# An antibody Fv against an Agromyces DUF1330 protein

The binder covered a mixed surface of helix, strand and loop on a DUF1330 domain-containing protein from Agromyces. Leucines gave this surface a hydrophobic middle, with charged and polar side chains around it.

Target sequence: MCCLLWAQPGLEDDLVAYEDRVLALLPDYGIEVTERIRSDRGPQRPVEVQLYRVPGQALLDAYLADPRRLELAAERDRVVARTELFRVSSP

Starting Fv: VH: EVQLVQSGAEVKKPGASVKVSCKASGYTTTEVLVHWVRQAPGQGLEWIGGILEPFGNTVYRRKFQGRVTMTADTSTSTVYMELSSLRSEDTAVYYCARQEVNPEDVVWGQGTLVTVSS VL: DVQVTQSPSSLSASVGDRVTITCRSSQSIVEYPYFITYSWYLHKPGKAPQLLIYEGSNRASGVPDRFSGSGSGTDFTLTISSLQPEDFATYYCMQSYAMNNTFGQGTKVEIK

Predicted starting complex, target first:
């Protein structure tokens, strides 16, 4: 899985801190973050690119529904401007 | 090859609780989403909630929040749904459905009639 | 909670007719719209529901190719290209997101 994250203006570091908190939940679901890359700042660039190894769709669905993640929704709405999440594979 | 067997029909009074079991036999995987769905007489299908094994995560339809509890015993491949504070409107056939890793692999139990009457 | 509305609630049709059933969700833009999925079930009295279409457009194993699913966002469609006698049943769509699932109210397809 690939995730692209854009921050609200001026909140790039807060977005990274928010992501630290929600990504800490992933081991409970057997989801491994294989890459976490912060891009150079630019007006149209994502702040962060993340790659995950997800064992199954049901585990990702359970992570998305985790009450601890849902409790952070107000912070997410404050710091995240845009998110793209999609399947990827190695060539 | 996977079969789901549910517990037998139940007759309950308003205010009581019911606990329905759903036991899987045959081939199973380690990660399974089990849904509970009901159909009241003359009504459509209604999703109640689901439980993800082996992790125990549950999601319940808001209408049932506070009245439903889903649990699993992974050692016996059995999932339970308990519905409390029963009302006459809870009279329905209750189904379990087991969704495996392959999204087209959904197996349904035979259904359990729960009758709530004064 | 999400609401899912099917249209029509019932229809009468003859063998050989093209039948279209639509499904609309009240759910607006979600965090990860890519993971909203839709499925279609056939249900006959005295039998368990039968999965026809999963993940929007994929036919389940053993489902005839006269069944097709399409759509995006909040609007999804089941099409039966040429209705057969065994297709008279009640059809349900179901929206899925983050372990949360919602059935439409059902569409009864009857012999005209």
């Amino acid at each position: 899985m690939c995730c692209l994250l854009w921050a609200q203006p001026g909140l790039e570091d807060d977005l990274v801190a928010y992501e630290d908190r929600v990504l800490a939940l992933l081991p409970d679901y057997g989801i491994e973050v294989t890459e976490r890359i912060r891009s150079d700042r630019g007006p149209q660039r994502p702040v962060e690119v993340q790659l995950y190894r997800v064992p199954g769709q049901a585990l990702l669905d359970a992570y998305l529904a985790d009450p601890r993640r849902l409790e952070l929704a107000a912070e997410r709405d404050r710091v995240v401007a845009r998110t793209e999440l999609f399947r990827v594979s190695s060539p | 090859e996977v079969q789901l067997v549910q517990s037998g029909a139940e007759v309950k009074k308003p205010g009581a609780s019911v606990k329905v079991s759903c036991k899987a036999s045959g081939y199973t995987t380690t990660e399974v989403l089990v849904h509970w769905v009901r159909q009241a007489p003359g009504q459509g299908l209604e999703w109640i909630g689901g439980i993800l094994e082996p992790f125990g995560n549950t999601v319940y339809r808001r209408k049932f929040q506070g009245r439903v509890t889903m649990t699993a015993d992974t050692s016996t491949s059995t999932v339970y749904m308990e519905l409390s504070s029963l009302r006459s409107e809870d009279t329905a056939v209750y189904y379990c459905a087991r969704q495996e890793v392959n999204p087209e692999d959904v197996v349904w139990g035979q259904g359990t009639l729960v009758t709530v009457s004064s | 909670d999400v609401q899912v509305t099917q249209s029509p609630s019932s229809l009468s049709a003859s063998v050989g007719d093209r039948v279209t059933i639509t499904c609309r969700s009240s759910q607006s833009i979600v965090e990860y719209p890519y993971f909203i999925t839709y499925s279609w079930y056939l249900h006959k009295p005295g039998k368990a529901p039968q999965l026809l279409i999963y993940e929007g457009s994929n036919r389940a194993s053993g489902v005839p190719d006269r069944f097709s699913g399409s759509g995006s966002g909040t609007d999804f469609t089941l099409t039966i290209s040429s209705l057969q006698p065994e297709d008279f049943a009640t059809y349900y769509c179901m929206q899925s997101y983050a372990m949360n699932n919602t059935f439409g109210q059902g569409t009864k397809v009857e012999i005209k």

Every structure and outcome here came from computation, and no affinity was measured. Numbering is sequential along each chain, without an antibody scheme. Binder residues carry VH or VL, and residues without a chain label are the target's.

In the starting model, CDR-H2 lay against Tyr29, Leu59 and Ala62, and CDR-L3 against Asp61, Ala62 and Leu64. CDR-L1 reached from Leu60 and Leu64 to the strand bearing Leu85, while its VL Glu31 formed salt bridges with Arg69 and Arg76. A script chose the substitutions, and each candidate was compared with its parent, the best design up to that point.

## CDR-L1 and CDR-H2 on the hydrophobic surface

Phenylalanine in place of VL Tyr32 was a predicted gain for binding and was carried forward. The ring stayed against Leu64 and Leu85 but no longer met Thr83. The tyrosine had made no hydrogen bond to the target, so removing an unpaired hydroxyl near the leucines may have helped.

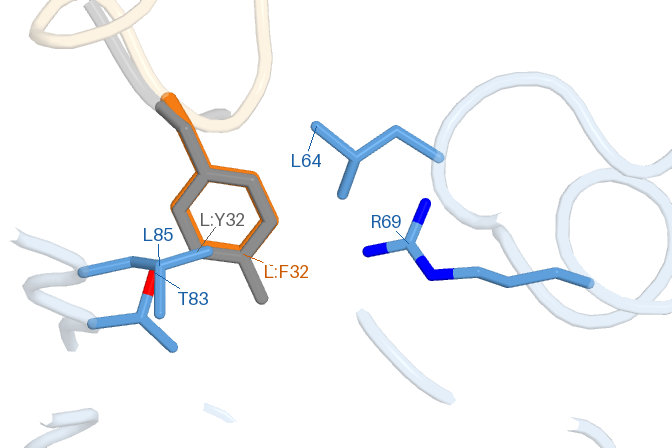
Phenylalanine (orange) in place of VL Tyr32 (gray), with target residues Leu64, Arg69, Thr83 and Leu85 in blue. The close-ups each come from a single predicted structure, whose polar contacts are dashed; the discussion ignores those that don't recur across predictions.

With phenylalanine in place of VH Leu52, binding was expected to improve, and this candidate became the parent. The larger side chain kept Leu59 and Ala62 and also reached Tyr29. That aromatic contact may have outweighed the loss of VH Asn57's hydrogen bond to Tyr29 and VH Phe55's contact with Leu59. Elsewhere, VL Tyr34 gained a hydrogen bond to the Arg87 backbone, and VL Met99 reached Ala65.

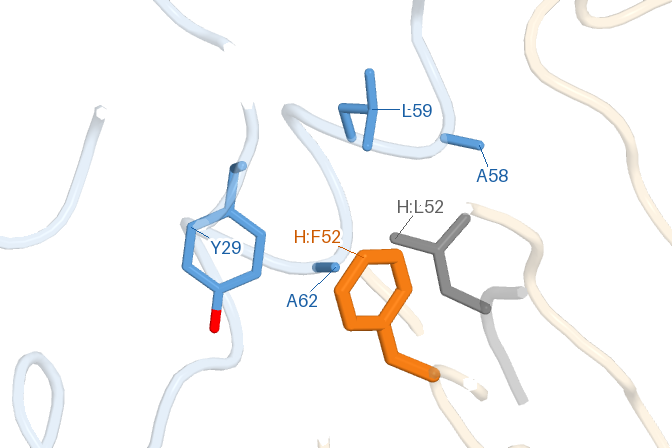
Phenylalanine in place of VH Leu52, beside Tyr29, Leu59 and Ala62.

The candidate with tyrosine in place of VL Phe32 and glutamate in place of VL Tyr34 was predicted to bind about as strongly as the parent, which was retained. The new tyrosine kept both leucine contacts and hydrogen-bonded to Arg76. The glutamate bonded to the Leu85 backbone but gave up Phe86 and Arg87, so gains and losses may have cancelled.

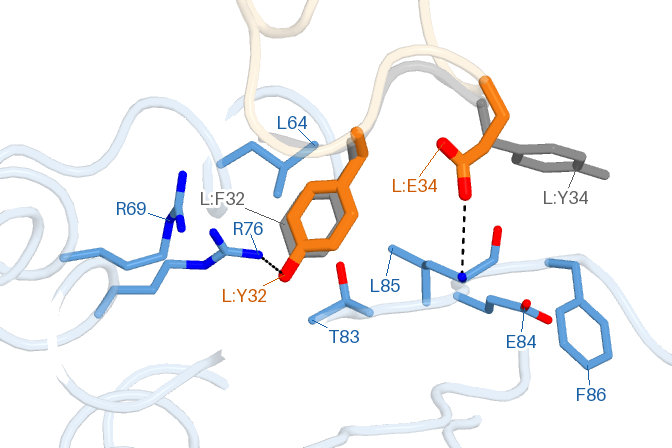
Tyrosine in place of VL Phe32 and glutamate in place of VL Tyr34, near Leu64, Arg76 and Leu85.

Modelled binding with isoleucine in place of VL Phe35 seemed level with the parent's, and the substitution was not kept. The ring had touched Met1, Leu60 and Leu85, whereas isoleucine met Leu64 and Leu85. A smaller hydrophobic side chain was apparently adequate here.

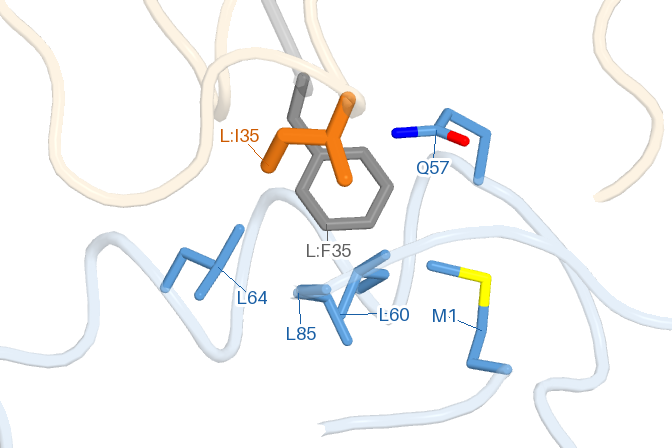
Isoleucine in place of VL Phe35, among Met1, Leu60, Leu64 and Leu85.

Glutamate in place of VL Tyr34, this time alone, roughly tied on predicted binding, leaving the parent unchanged. The contacts with Phe86 and Arg87, including the backbone hydrogen bond, gave way to a glancing approach to Leu85. Either the tyrosine contributed little, or new contacts from VL Phe35 to Arg87 and VH Val101 to Leu59 compensated.

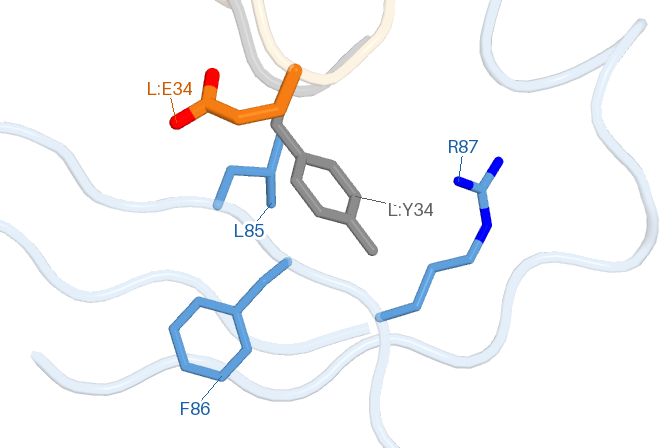
Glutamate in place of VL Tyr34, alongside Leu85, Phe86 and Arg87.

## The CDR3 loops and the VL side of the interface

Tyrosine in place of VH Val101, together with phenylalanine in place of VL Met99, was a large predicted loss and was set aside. In the parent, the valine had rested on Gly56 and shared a backbone hydrogen bond with Gln57, while the methionine lay over Ala62 and Ala65. The candidate could not be placed reliably on the target. Rigid rings may have been too bulky so close to the helix, though neither substitution could be blamed alone.

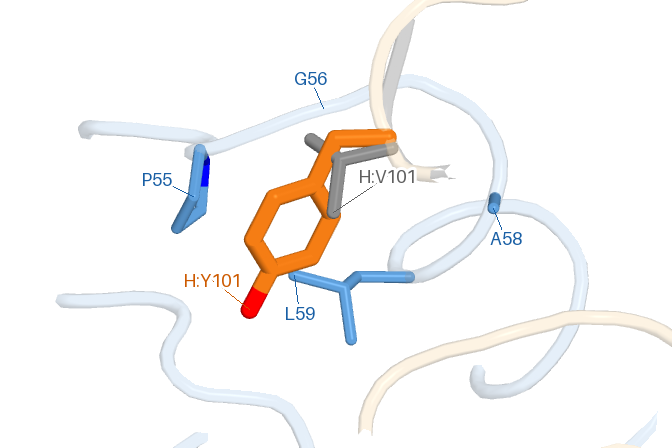
Tyrosine in place of VH Val101, laid onto the parent's pose near Pro55, Gly56, Ala58 and Leu59.

With aspartate in place of VL Glu31, tryptophan in place of VL Phe35 and asparagine in place of VL Met99, binding was expected to be severely compromised. The parent stood. No trustworthy pose emerged, so the new contacts were unknown. The candidate had simultaneously shortened the acid that paired with Arg69 and Arg76, enlarged the ring beside Leu60 and Leu85, and made the side chain over Ala62 and Ala65 polar. Any of these could have been costly.

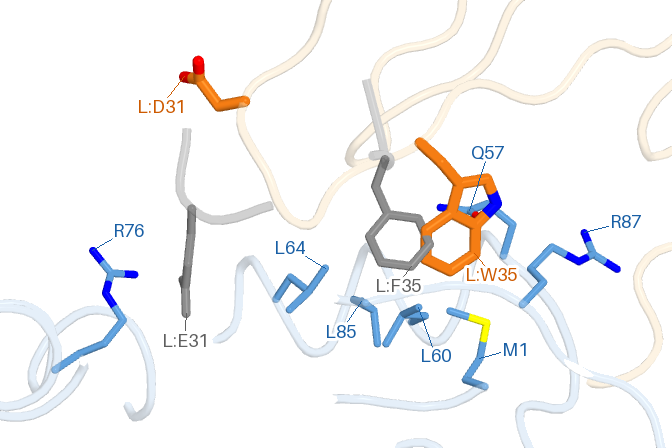
Tryptophan in place of VL Phe35 and aspartate in place of VL Glu31, with Met1, Leu60, Arg76 and Leu85.

The candidate with glutamine in place of both VL Tyr34 and VL Glu55 was computed to bind about as well as the parent and was not taken forward. VL Gln34 traded Phe86 and Arg87 for Leu85, touching it and bonding to its backbone. VL Glu55 had only grazed Gln57 and Arg87, and its replacement remained peripheral.

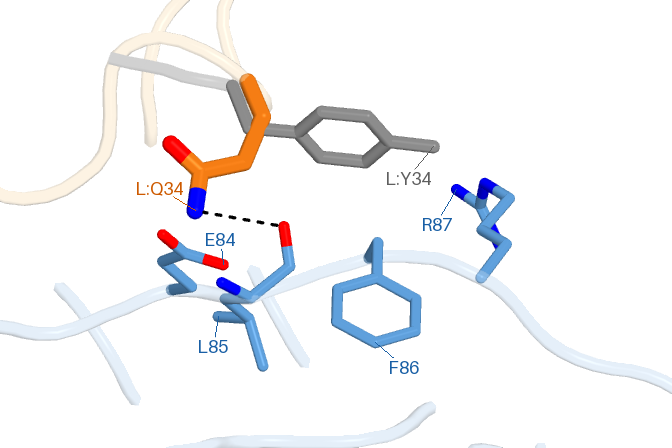
Glutamine in place of VL Tyr34, beside the stretch from Glu84 to Arg87.

Against the parent, leucine in place of VL Met99 lost on predicted binding, so methionine stayed. Contact shifted from Ala62 and Ala65 to Asp61 and Ala62, and VL Tyr34 lost its hydrogen bond to the Arg87 backbone. The longer, unbranched methionine may have fitted better across the small alanines.

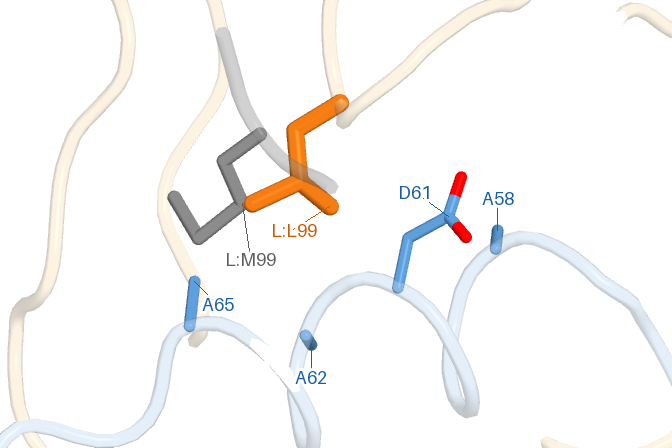
Leucine in place of VL Met99, facing Ala58, Asp61, Ala62 and Ala65.

Glutamate in place of VL Phe32 was a non-event for predicted binding and was not kept. It exchanged the contacts with Leu64 and Leu85 for salt bridges to Arg69 and Arg76. Meanwhile VL Glu31 lost its bridge to Arg69 and sat near the like-charged Asp77. The neighbouring acids appeared to compete for the same arginines, which could have limited the benefit.

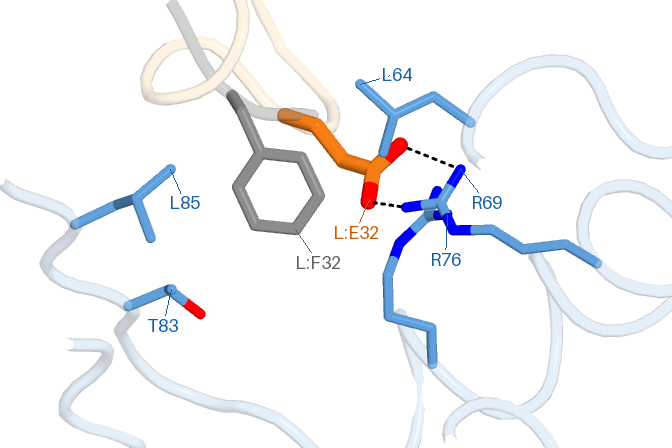
Glutamate in place of VL Phe32, with Leu64, Arg69, Arg76 and Leu85.

## The VH edge and the central helix

Modelled binding with glutamine in place of VH Leu33, lysine in place of VH Phe55 and glutamine in place of VL Tyr34 seemed stronger than the parent's, and all three were carried forward. VH Gln33 hydrogen-bonded to the backbone of Ala58, a residue the leucine had simply leaned on. VH Lys55 replaced ring contacts at Asp28 and Tyr29 with a salt bridge to Asp28, although it approached the positive Arg68. VL Gln34 again left Phe86 and Arg87 for the Leu85 backbone. Better polar pairing was a plausible cause, but no single substitution was isolated.

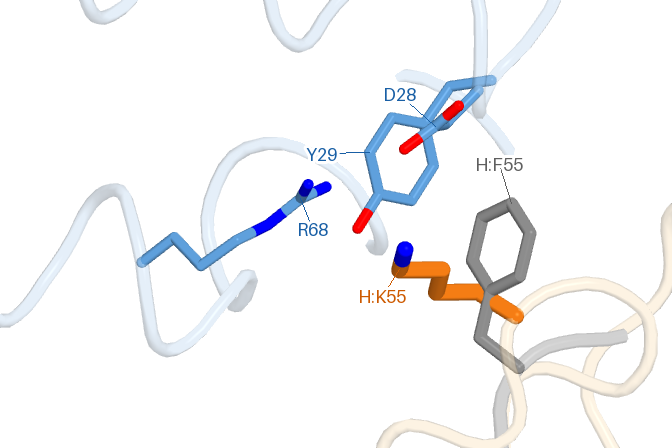
Lysine in place of VH Phe55, near Asp28, Tyr29 and Arg68.

The candidate with leucine in place of VL Phe35 was predicted to bind more strongly and became the parent. Leucine let go of Met1 but held Leu60 and Leu85, while VL Gln34 settled against Leu85 and VL Met99 against Asp61. Isoleucine had lost Leu60 and only tied, so side-chain shape may have mattered, although the two were tried in different parents.

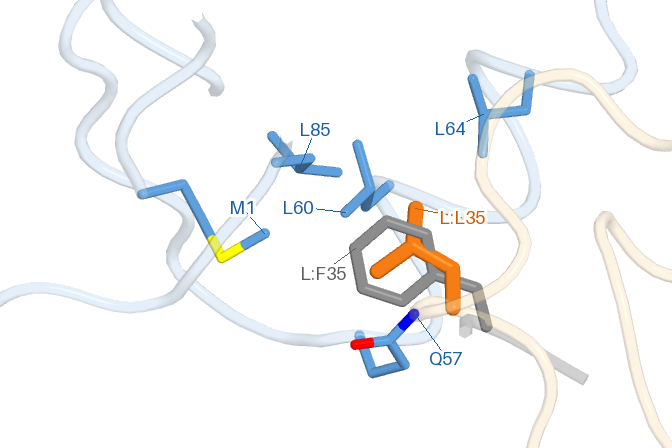
Leucine in place of VL Phe35, among Met1, Leu60, Leu64 and Leu85.

Isoleucine in place of VH Glu100, asparagine in place of VH Val101 and phenylalanine in place of VL Tyr97 together lost to the parent on predicted binding and were dropped. The isoleucine only skimmed Ala58, as the glutamate had. The asparagine kept Gly56 and added a backbone hydrogen bond with Gln57, while the phenylalanine lost a faint contact with Leu64. These local changes explained little, though VL Gln34 also lost its hold on Leu85.

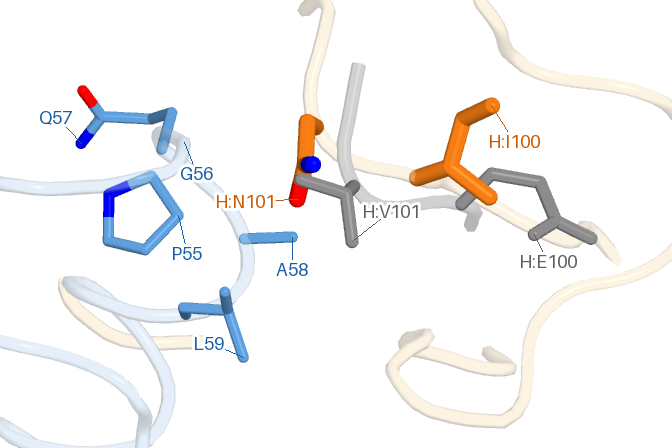
Asparagine in place of VH Val101 and isoleucine in place of VH Glu100, beside Pro55 through Leu59.

Isoleucine in place of VH Phe52, asparagine in place of VH Lys55 and tyrosine in place of VL Met99 amounted to a predicted loss, and the parent was retained. The isoleucine kept Ala62 but missed Tyr29 and Leu59. The asparagine gave up the Asp28 salt bridge, and the tyrosine touched Asp61 without Ala62 or Ala65. VL Gln34's hydrogen bond to Leu85 also disappeared. With contacts thinned at every substituted site, the loss could not be assigned to one.

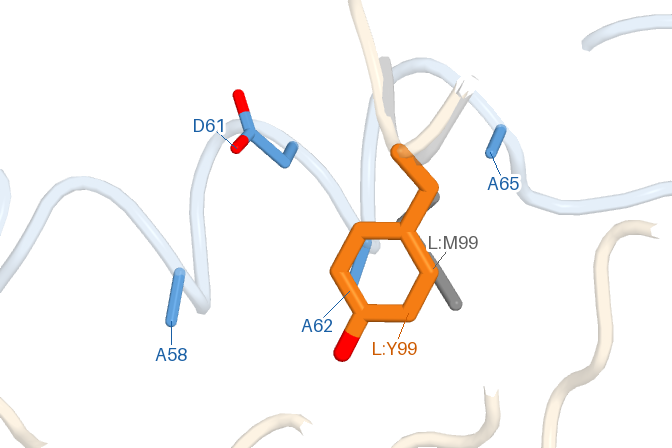
Tyrosine in place of VL Met99, facing Ala58, Asp61, Ala62 and Ala65.

## CDR-L1 between Arg76 and Leu85

With aspartate in place of VL Phe32, binding was expected to weaken, and the candidate was set aside. Aspartate hydrogen-bonded to Thr83 and still touched Leu85, but lost Leu64. Unlike the longer glutamate tried earlier, it formed no salt bridges to the arginines, which may have left the loss of the ring uncompensated.

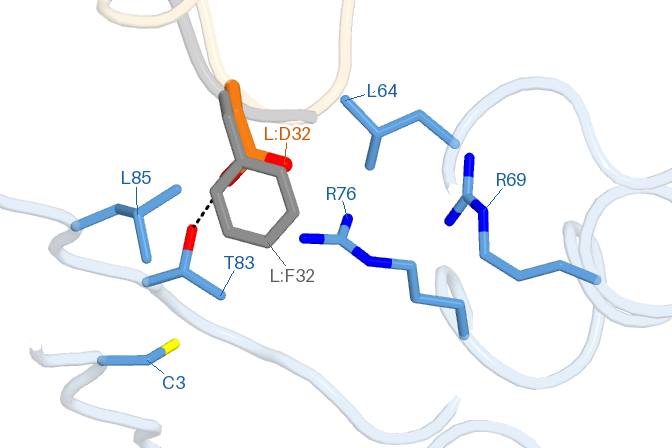
Aspartate in place of VL Phe32, with Leu64, Arg69, Arg76, Thr83 and Leu85.

The candidate with tyrosine in place of VL Phe32 and glutamate in place of VL Gln34 was predicted to bind more strongly, and both substitutions were kept. The tyrosine retained Leu64, Thr83 and Leu85, and also lay against Arg76 and hydrogen-bonded to it. The glutamate preserved the glutamine's interactions with Leu85. Elsewhere, VL Leu35 gained a backbone hydrogen bond to Gln57, and VH Val101 shifted from Gly56 to Pro55. A partner for the hydroxyl, absent at the start, may have helped. However, the same two residues had only tied in an earlier parent despite the Arg76 bond, so their value seemed to depend on context.

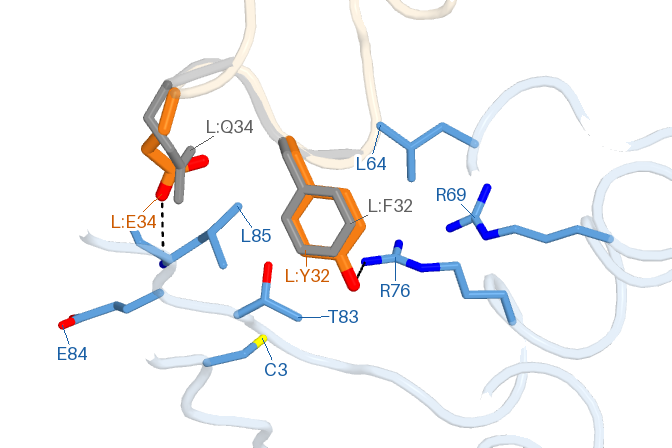
Tyrosine in place of VL Phe32 and glutamate in place of VL Gln34, near Leu64, Arg76, Thr83 and Leu85.

## The whole interface

That last candidate was the best overall, with predicted binding far better than the start's. It differed from the start by VH Gln33, VH Phe52, VH Lys55, VL Glu34 and VL Leu35.

Final Fv: VH: EVQLVQSGAEVKKPGASVKVSCKASGYTTTEVQVHWVRQAPGQGLEWIGGIFEPKGNTVYRRKFQGRVTMTADTSTSTVYMELSSLRSEDTAVYYCARQEVNPEDVVWGQGTLVTVSS VL: DVQVTQSPSSLSASVGDRVTITCRSSQSIVEYPELITYSWYLHKPGKAPQLLIYEGSNRASGVPDRFSGSGSGTDFTLTISSLQPEDFATYYCMQSYAMNNTFGQGTKVEIK

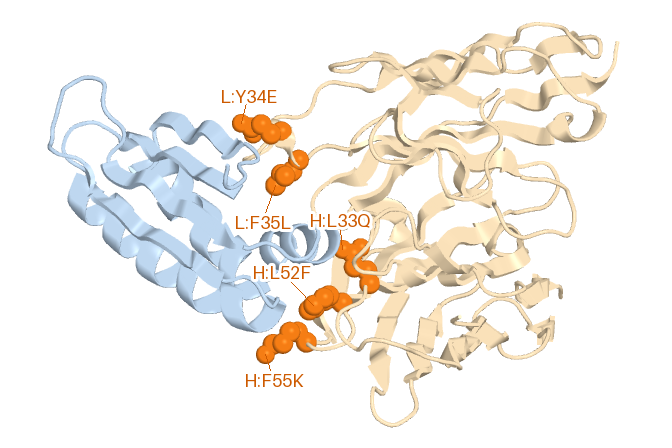
The final complex, with the target pale blue, the binder pale orange and the side chains that differ from the start as orange spheres.

Across the middle of this surface, the predictions favored hydrophobic side chains of particular shapes. Single substitutions supported aromatic VH Phe52 against Tyr29, Leu59 and Ala62, compact VL Leu35 against Leu60 and Leu85, and flexible VL Met99 across Ala62 and Ala65. VL position 32 suited a ring against Leu64 and Leu85, and tyrosine matched or beat phenylalanine only in candidates where it bonded to Arg76 and came with VL Glu34.

Around the edge, the favored designs offered polar partners: VL Glu31 for Arg69 and Arg76, VH Lys55 for Asp28, and VH Gln33 for the Ala58 backbone, though none was tested alone. VL position 34 was tolerant, with glutamine or glutamate able to bond to the Leu85 backbone.

The predictions disfavored aspartate at VL position 32 and leucine at VL position 99. Every candidate that replaced VL Met99 fared worse, and the poorest also put a bulkier ring at VH position 101 or VL position 35, making those combinations the clearest ones to avoid.